# Substitutions in an antibody Fv designed against a plant lipid-transfer protein

The site on this flowering-plant non-specific lipid-transfer protein posed a mixed chemical problem. Small and aliphatic side chains lay among lysines and an aspartate, next to a proline- and glycine-containing loop, so a binder had to accommodate nonpolar surface, charge and exposed backbone together. Nothing described here was made or assayed, and all structures and binding effects are computed predictions.

Target: MARSAALFAILFAFAWSAAPYAEGAITCGAVDSKIGPCVSYVMGKGPLPAGCCSGIRSLNSMAKSTPDRQQACNCLKSAAAKLPGLKVPLAAGLPGKCGVSLPYSISTSINCATVH

Starting Fv: VH: EVQLQESGPSLVKPSQTLSLTCSVTGDSSGFHVWSWIRKFPGNKLEYMGYIFSSGFKDYHPSLKSRISITRDTSKNQYYLQLNSVTTEDTATYYCARNRFDYWGQGTSVTVSS VL: DIVLTQSPATLSVTPGDSVSLSCRASQSVDDYLHWYQQKSHESPRLLIKYATELASGIPSRFSGSGSGTDFTLSINSVETEDFGMYFCQQDDEFPFTFGGGTKLEIK

Folding the sequences together gives this model.
Amino acid sequence: MARSAALFAILFAFAWSAAPYAEGAITCGAVDSKIGPCVSYVMGKGPLPAGCCSGIRSLNSMAKSTPDRQQACNCLKSAAAKLPGLKVPLAAGLPGKCGVSLPYSISTSINCATVH
Amino acid sequence: EVQLQESGPSLVKPSQTLSLTCSVTGDSSGFHVWSWIRKFPGNKLEYMGYIFSSGFKDYHPSLKSRISITRDTSKNQYYLQLNSVTTEDTATYYCARNRFDYWGQGTSVTVSS
Amino acid sequence: DIVLTQSPATLSVTPGDSVSLSCRASQSVDDYLHWYQQKSHESPRLLIKYATELASGIPSRFSGSGSGTDFTLSINSVETEDFGMYFCQQDDEFPFTFGGGTKLEIK
């Protein structure tokens, strides 16, 4: 009967159990931070900065599960749709320029649910 | 529904710093780009710069030495600072979202002694 | 910087007329050209994105055409609520720039 502390422990345990998901959980804030150095290049403003490729490699290594890759895809798609001045061909060519193989193209039109 | 509202002083003296706030309501989620744009007397519009919700930012080259755009995502507020203003900075200042699909009402700023 | 030249500066029409507003870019901006309306005492409103795509909630009497350097905003059968300023804007090359505007006014 008196397990109010146990109820709190169960809720905190569920939050703690979700911590492993946090290691594989991709947030759009994190994706945005990784691709931020790419912005000047994909807008056609200048050469490809070294920080851009480092960011894309980091994003690729963070996205280890199918849900992570789908979430990263969704975050990139959302960012592409919102960035004024984005040149889609430059964004789509980034993985190749950085020597990274992504399971999707960076664009405004991809279906991220099909990413595996 | 997303609403943007600019606030700040309507009168600033030359050589002072202009500080404006863009307050955003109705935007509960997501990654966005927030821009500052100004309209001079005579209807000339100038894009000043932008900031991502993540803090990444860029500025118009002609303003780079005296502009600062910052944000507080916990308050859903975005800030413009323009240093060393002159009478040529007299304008209506707007904040706008993403590809400018939402604009604030604008705030009129006069720089005068 | 890319210069956008809008013409005419002022266009006087009677409600019901059909009109075309011109925007010419100093270099190609492909289809990265957008149109805004600004009525007196209001903020700008997006009408057309990417030269031809009607923005959400905009009446179908508005349309856009062109690519590269020459762009047109058309209003089929102008309504009294359409009077105001119209601006084109490019986001092909930073800094992003706006045209000088066309004032659409009642004749």
């Amino acid at each position: 009967m008196a397990r109010s502390a146990a109820l709190f422990a169960i809720l905190f345990a569920f939050a703690w159990s979700a911590a492993p998901y946090a290691e594989g959980a991709i947030t759009c804030g994190a994706v945005d931070s990784k691709i931020g150095p790419c912005v000047s290049y994909v807008m056609g403003k200048g050469p490809l900065p070294a920080g851009c490729c480092s960011g894309i490699r980091s994003l690729n290594s963070m996205a280890k599960s199918t849900p992570d890759r789908q979430q990263a895809c969704n975050c990139l798609k959302s960012a592409a749709a919102k960035l004024p001045g984005l040149k889609v061909p430059l964004a789509a060519g980034l993985p190749g320029k950085c020597g990274v193989s992504l399971p999707y193209s960076i664009s405004t039109s991809i279906n991220c649910a099909t990413v595996h | 529904e997303v609403q943007l509202q600019e606030s700040g002083p309507s009168l600033v003296k030359p050589s002072q710093t202009l500080s404006l706030t863009c307050s955003v309501t109705g935007d509960s989620s997501g990654f966005h780009v927030w821009s500052w744009i100004r309209k001079f007397p005579g209807n000339k519009l100038e894009y000043m710069g932008y900031i991502f919700s993540s803090g990444f930012k860029d500025y118009h080259p002609s303003l780079k030495s005296r502009i600062s755009i910052t944000r507080d995502t916990s308050k859903n507020q975005y800030y413009l600072q323009l240093n060393s203003v002159t009478t040529e900075d007299t304008a209506t200042y707007y904040c706008a979202r993403n590809r400018f699909d939402y604009w604030g009402q604008g705030t009129s700023v006069t720089v005068s002694s | 910087d890319i210069v956008l030249t809008q013409s005419p500066a002022t266009l006087s029409v009677t409600p019901g007329d059909s009109v075309s507003l011109s925007c010419r870019a100093s270099q190609s901006v492909d289809d990265y050209l957008h149109w805004y309306q600004q009525k007196s005492h209001e903020s700008p409103r997006l009408l057309i994105k990417y030269a031809t795509e009607l923005a959400s909630g905009i009446p179908s009497r508005f349309s856009g055409s062109g690519s590269g350097t020459d762009f047109t905003l058309s209003i089929n059968s102008v309504e009294t609520e359409d009077f105001g300023m119209y601006f084109c804007q490019q986001d092909d090359e930073f800094p992003f720039t706006f045209g000088g505007g066309t004032k659409l006014e009642i004749k």

The prefixes H: and L: mark the binder's heavy and light chains, each numbered sequentially, and unprefixed residues belong to the target. Each variant was compared with its parent, the best design up to that point.

## H:histidine 32 to aspartate and H:valine 33 to aspartate

Carrying these CDR-H1 substitutions, the binder was predicted to be greatly impaired relative to the starting design. H:His32 had grazed Lys82 and H:Val33 had packed against Pro84, but the variant could not be placed reliably. Burying a carboxylate against proline may have been costly, although neither substitution was examined alone.

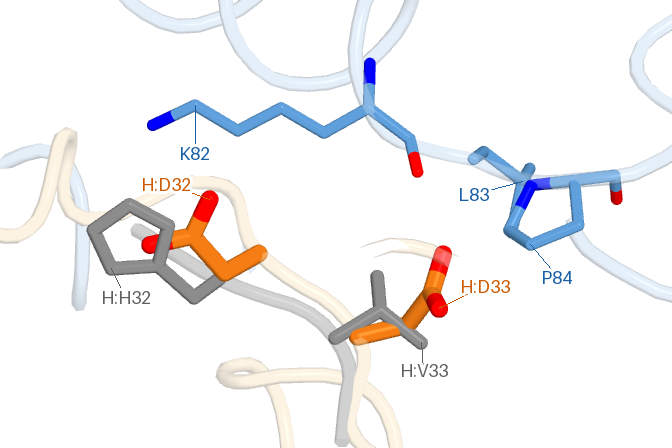
The aspartates at H:32 and H:33 are overlaid on the parent's pose near Lys82 and Pro84, with old side chains gray, new ones orange and target residues blue. The close-ups each come from a single predicted structure, whose polar contacts are dashed; only those that persist from model to model count as bonds in the text.

## H:phenylalanine 31 to leucine, H:serine 53 to threonine, H:serine 54 to phenylalanine and H:phenylalanine 56 to leucine

This set appeared to help predicted binding, and the variant became the parent. In CDR-H1, H:Leu31 exchanged packing on Ala79 and Lys82 for Val39, and its backbone hydrogen-bonded to Asp32 as well as Lys82. In CDR-H2, H:Phe54 covered Gly36 and Val39, which serine had not reached, while H:Leu56 loosened the contact with Val39. H:53 had no lasting contact as either residue. Glycine leaves room for a ring to lie against a helix, which may have contributed.

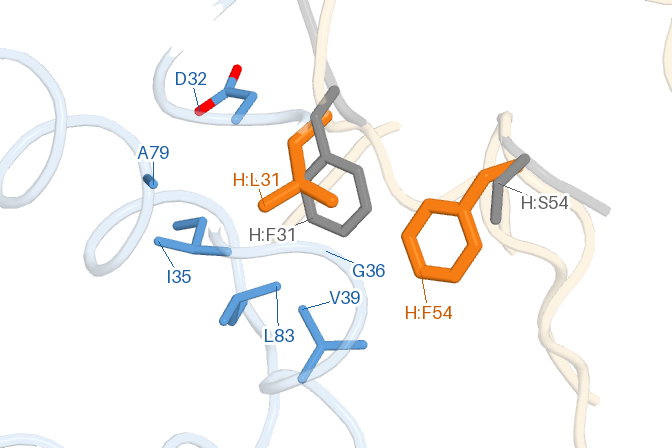
H:Leu31 and H:Phe54 are shown near Asp32, Gly36 and Val39, with the old binder overlaid on the new pose.

## H:phenylalanine 52 to leucine and H:phenylalanine 100 to leucine

In terms of modelled binding, this pair made the binder far superior to the parent, which it replaced. H:Phe52 had packed on Val39, Met43 and Leu83, whereas leucine kept only Val39. H:100, in CDR-H3, held no persistent contact before or after. Elsewhere, H:Tyr50 gained packing on Lys45, H:Arg99 on Lys82 and L:Tyr32 on Gly85, although L:Asp91 lost some of its hold on Gly85. The smaller side chains perhaps let neighboring loops settle differently.

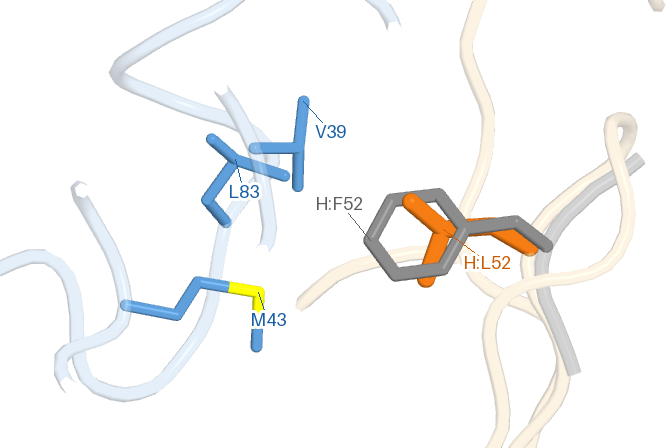
The replacement of H:Phe52 by leucine is shown beside Val39, Met43 and Leu83.

## H:valine 33 to threonine, H:leucine 52 to proline, H:aspartate 58 to serine and H:asparagine 98 to tyrosine

For these substitutions, the computed verdict was strongly unfavorable. No dependable pose remained. The original residues had contacted Pro84, Val39, Lys45 and Lys82, respectively. Losing the H:Asp58 salt bridge, distorting CDR-H2 with proline or crowding Lys82 could each have been responsible.

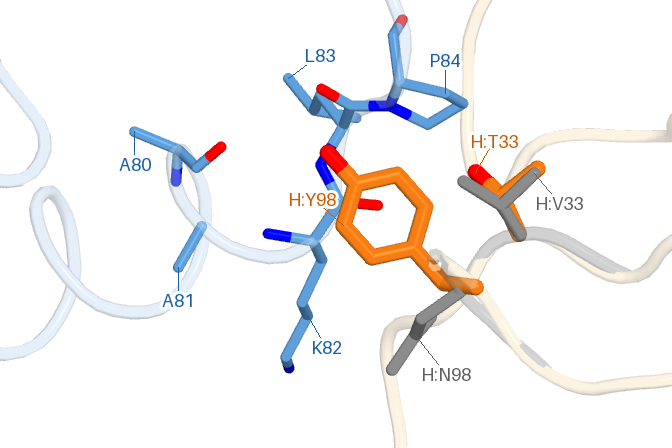
H:Tyr98 and H:Thr33 are overlaid on the parent's pose near Lys82 and Pro84.

## H:leucine 52 to phenylalanine and H:asparagine 98 to phenylalanine

According to the structural model, this pair sharply decreased binding. The parent packed H:Leu52 on Val39 and H:Asn98 on Lys82, while the variant's placement was uncertain. Earlier designs had accommodated H:Phe52, so the ring at H:98 was the likelier obstacle.

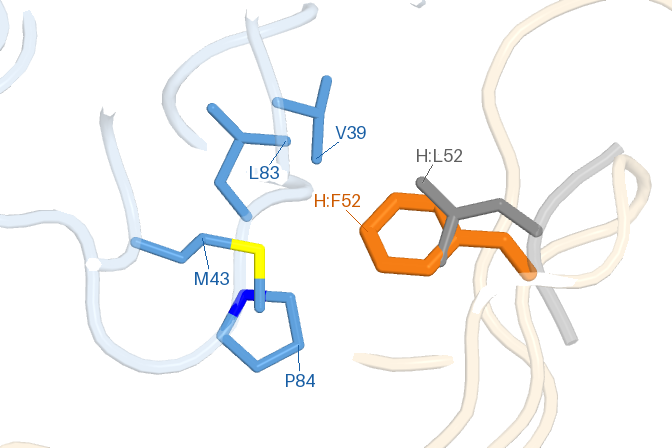
The replacement of H:Leu52 by phenylalanine is shown near Val39, Met43 and Leu83.

## H:aspartate 58 to tyrosine and L:aspartate 91 to tyrosine

Built from the same parent, this variant was predicted to be much the weaker binder. It had no reliable pose. Tyrosine could not reproduce the H:Asp58 salt bridge to Lys45, and may have been too large in CDR-L3, where L:Asp91 had packed on Pro84 and bonded backbone to backbone with Gly85.

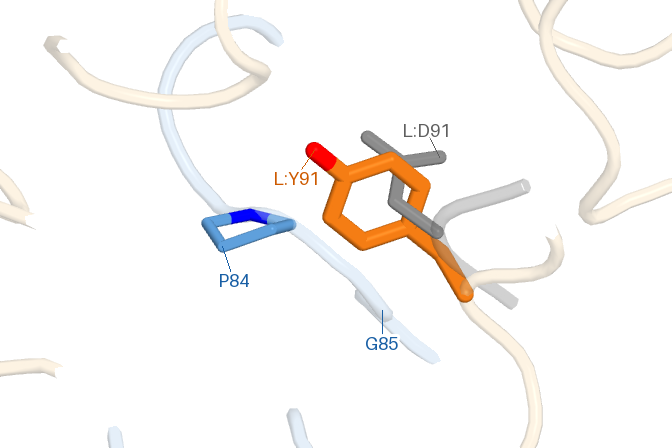
The replacement of L:Asp91 by tyrosine is shown beside Pro84 and Gly85.

## H:leucine 31 to isoleucine, H:arginine 99 to proline, L:aspartate 92 to leucine and L:phenylalanine 96 to isoleucine

With these substitutions, the binder was impaired in predicted binding. H:Ile31 kept its backbone hydrogen bonds and traded Ala79 for Ile35. H:Arg99 had lain along Lys82, Leu83 and Pro84 and hydrogen-bonded to the Leu83 backbone, but proline only brushed Ala81 and Lys82. L:Leu92 lost the salt bridge and backbone hydrogen bond to Lys87, and L:Ile96 kept Pro84 but not Gly85. Weaker engagement of this loop was a plausible cause.

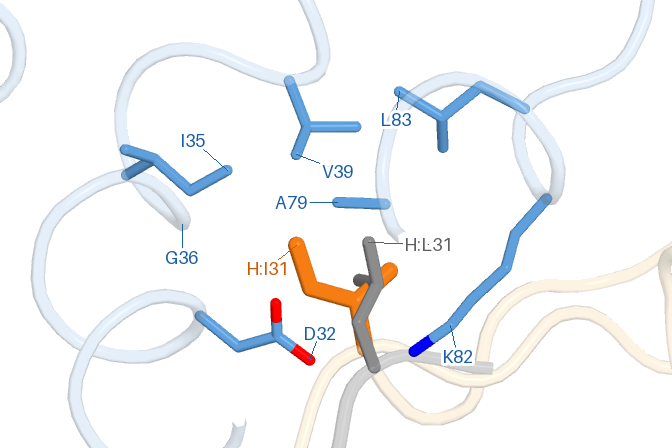
The replacement of H:Leu31 by isoleucine is shown near Asp32, Ile35 and Ala79.

## H:leucine 31 to glutamine and L:aspartate 91 to glutamine

The two glutamines seemed to hurt predicted binding severely. H:Gln31 retained its backbone hydrogen bonds but left Ala79, a nonpolar partner better suited to leucine. L:Gln91 still packed on Pro84 without the backbone bond to Gly85. CDR-H2 also lost packing on Val39 and Ser40, suggesting a wider shift.

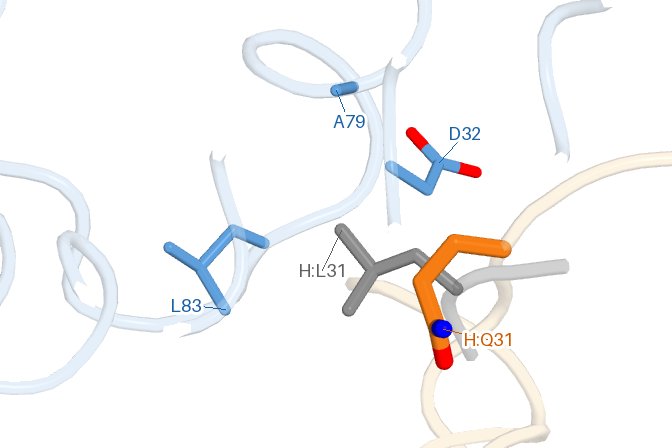
The replacement of H:Leu31 by glutamine is shown near Asp32, Ala79 and Leu83.

## H:glycine 30 to arginine and H:leucine 56 to tyrosine

As modelled, these larger residues made the binder inferior to the parent. H:Gly30 had lightly touched Asp32, yet arginine formed no stable contact despite its complementary charge. H:Tyr56 kept Ser40 and reached Lys45, while H:Tyr50 and H:Asp58 stopped packing on that lysine and H:Leu31 lost its hydrogen bond to Asp32. The added contact apparently did not compensate.

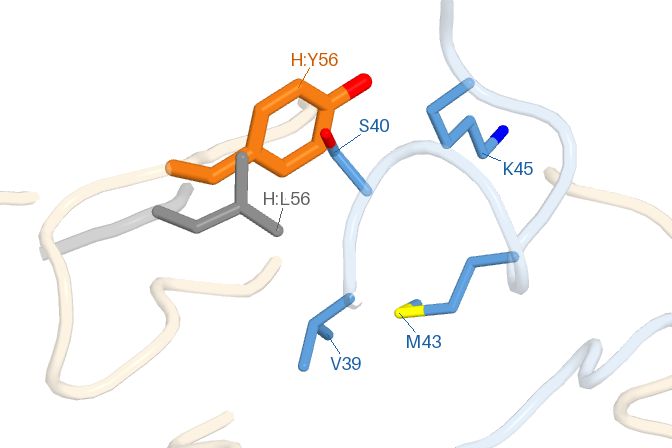
The replacement of H:Leu56 by tyrosine is shown near Ser40 and Lys45.

## H:leucine 52 to phenylalanine, H:phenylalanine 54 to asparagine, H:arginine 99 to lysine and L:tyrosine 32 to serine

The predicted verdict on this combination was unfavorable. H:Phe52 regained Met43 and Leu83, and H:Asn54 replaced packing on Gly36 with a hydrogen bond to its backbone. H:Lys99 kept only Pro84, suggesting that positive charge alone did not reproduce arginine's fit. In CDR-L1, serine lost the tyrosine's packing on Gly85 and Leu86 and its hydrogen bond to the Leu86 backbone.

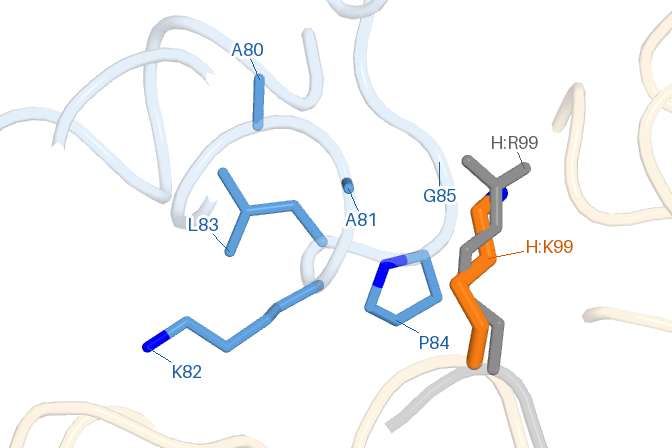
The replacement of H:Arg99 by lysine is shown beside Lys82, Leu83 and Pro84.

## L:aspartate 91 to glutamate and L:aspartate 92 to valine

In the model, these CDR-L3 substitutions decreased binding. L:Glu91 packed on Pro84 and Gly85 but lost the backbone hydrogen bond, despite conserving charge. L:Val92 kept its backbone bond to Lys87 but could form no salt bridge. L:Tyr32 also disengaged from Gly85 and Leu86, so the effect probably extended beyond the substituted residues.

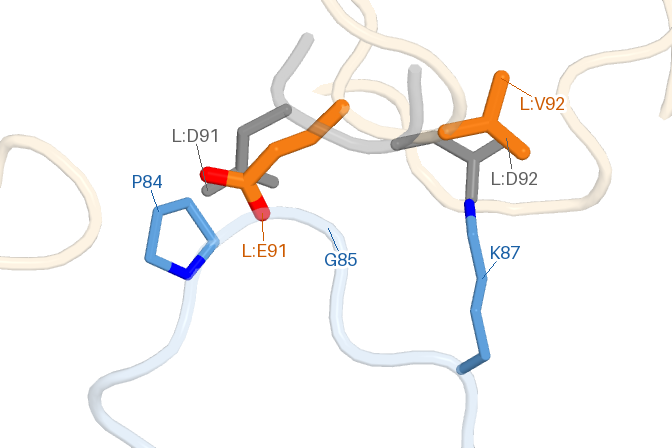
L:Glu91 and L:Val92 are shown with the original aspartates near Pro84, Gly85 and Lys87.

## H:tyrosine 50 to isoleucine, H:arginine 99 to methionine, L:tyrosine 32 to glycine and L:tyrosine 50 to lysine

Toward the target, this variant was expected to bind more weakly than its parent. H:Ile50 only skimmed Met43 and Lys45, on which tyrosine had packed. H:Met99 retained Lys82 and Pro84 but lost Leu83, lacking a side-chain hydrogen-bond donor. L:Gly32 gave up the loop contacts, and L:Lys50, in CDR-L2, lost a marginal contact with Ala81. The reduced packing probably mattered.

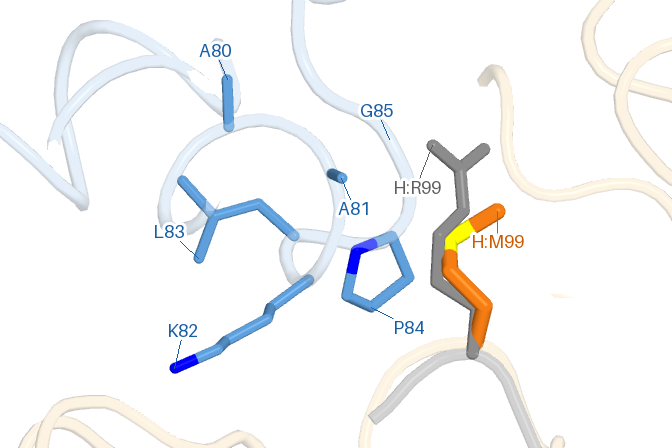
The replacement of H:Arg99 by methionine is shown beside Lys82, Leu83 and Pro84.

## L:tyrosine 32 to phenylalanine and L:tyrosine 50 to lysine

Carrying this pair, the binder was essentially unchanged in predicted binding, and the parent was retained. L:Phe32 preserved packing on Gly85 and Leu86 without the hydrogen bond, and L:Lys50 hydrogen-bonded to Thr108. H:Arg99 lost its bond to Leu83. The ring at L:32 thus seemed more important than its hydroxyl, although the new lysine contact may have masked a cost.

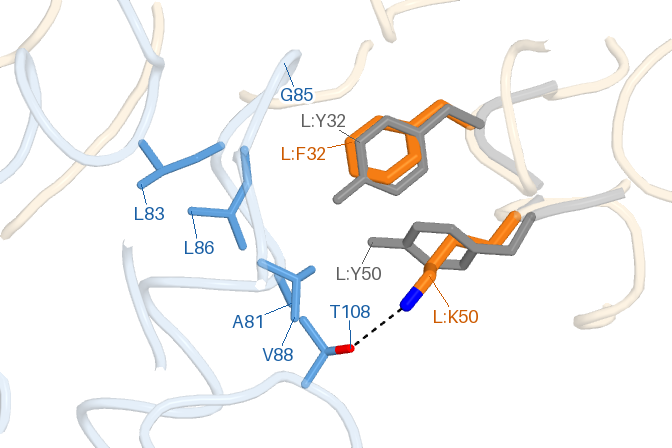
L:Phe32 and L:Lys50 are shown with the original tyrosines near Gly85, Leu86 and Thr108.

## H:phenylalanine 54 to lysine and H:arginine 99 to tyrosine

These substitutions appeared to hurt computed binding greatly. H:Lys54 left Gly36 and made only glancing contact with Ser33. H:Tyr99 kept arginine's partners, including the Leu83 hydrogen bond, and added Ala81, so its contacts did not explain the decline. Loss of the H:54 ring was a candidate, as was lost packing elsewhere on Ala79, Met43 and Lys45.

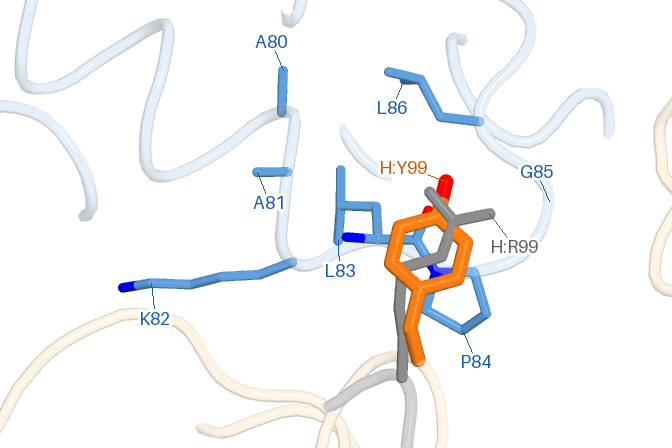
The replacement of H:Arg99 by tyrosine is shown along Ala81, Lys82, Leu83 and Pro84.

## H:arginine 99 to proline and L:tyrosine 32 to serine

In predicted binding, this pair left the binder far inferior to the parent. H:Pro99 merely grazed Ala81 and L:Ser32 made no lasting contact. Together, the original side chains had covered Lys82 through Leu86, and the short replacements presumably left that stretch poorly supported.

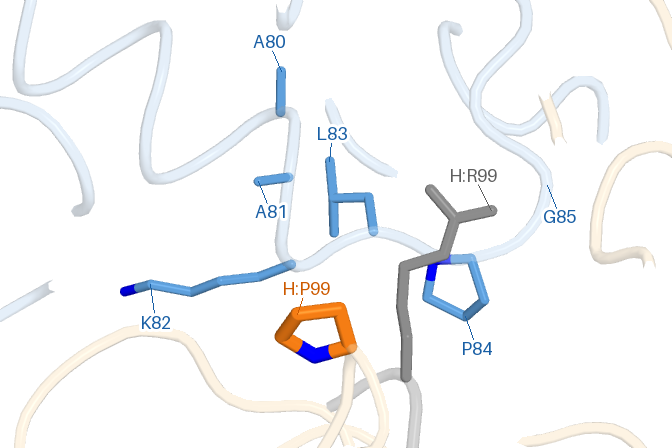
The replacement of H:Arg99 by proline is shown near Ala81, Lys82 and Pro84.

## H:phenylalanine 54 to valine, H:asparagine 98 to glutamine, H:arginine 99 to glutamine and L:aspartate 92 to glutamate

The modelled verdict on these substitutions was strongly unfavorable. The original residues had engaged Gly36, Lys82 through Pro84, and Lys87, but no trustworthy pose emerged for the variant. The cause could not be assigned, even though the changes at H:98 and L:92 were conservative.

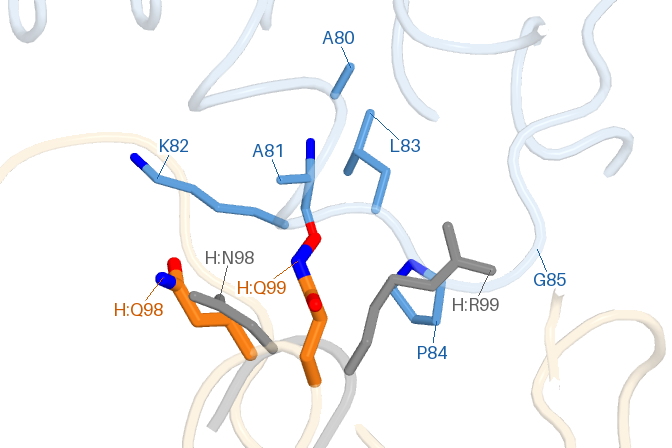
The glutamines replacing H:Asn98 and H:Arg99 are shown near Lys82, Leu83 and Pro84.

## The best design and the preferences of the site

The best design carried leucine at H:31, H:52, H:56 and H:100, threonine at H:53 and phenylalanine at H:54. It had a confidently modelled interface and was predicted to bind far better than the starting Fv.

Final Fv: VH: EVQLQESGPSLVKPSQTLSLTCSVTGDSSGLHVWSWIRKFPGNKLEYMGYILTFGLKDYHPSLKSRISITRDTSKNQYYLQLNSVTTEDTATYYCARNRLDYWGQGTSVTVSS VL: DIVLTQSPATLSVTPGDSVSLSCRASQSVDDYLHWYQQKSHESPRLLIKYATELASGIPSRFSGSGSGTDFTLSINSVETEDFGMYFCQQDDEFPFTFGGGTKLEIK

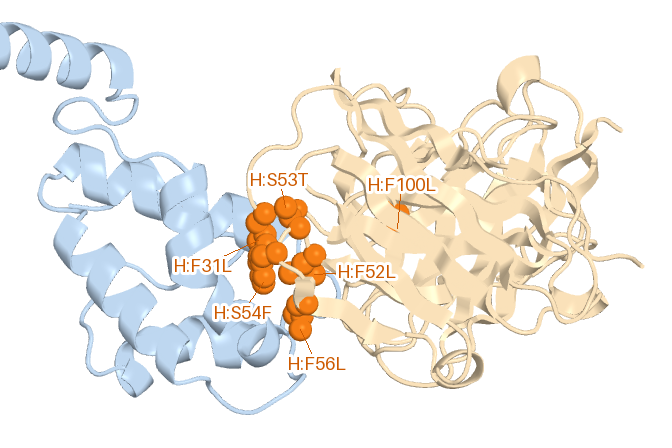
The final complex is shown with the target pale blue, the binder pale orange and side chains that differ from the start as orange spheres.

Because substitutions were always combined, preferences at individual positions remain inferences. On the helical face, the predictions favored leucine at H:31 against Asp32 and Ala79, leucines at H:52 and H:56 against Val39 and Ser40, and aromatic rings at H:54 over Gly36 and H:50 against Met43 and Lys45. Aspartates at H:58 and L:92 supplied salt bridges to Lys45 and Lys87.

Along the loop from Lys82 to Lys87, the predictions favored nonpolar H:Val33 and L:Phe96 against Pro84, compact H:Asn98 and L:Asp91, arginine at H:99 and an aromatic ring at L:32. They argued against acidic residues at H:32 and H:33 together, enlarging H:98 or L:91, removing either salt bridge, and truncating H:99 or L:32. Added bulk or extra contacts did not by themselves signal better predicted binding.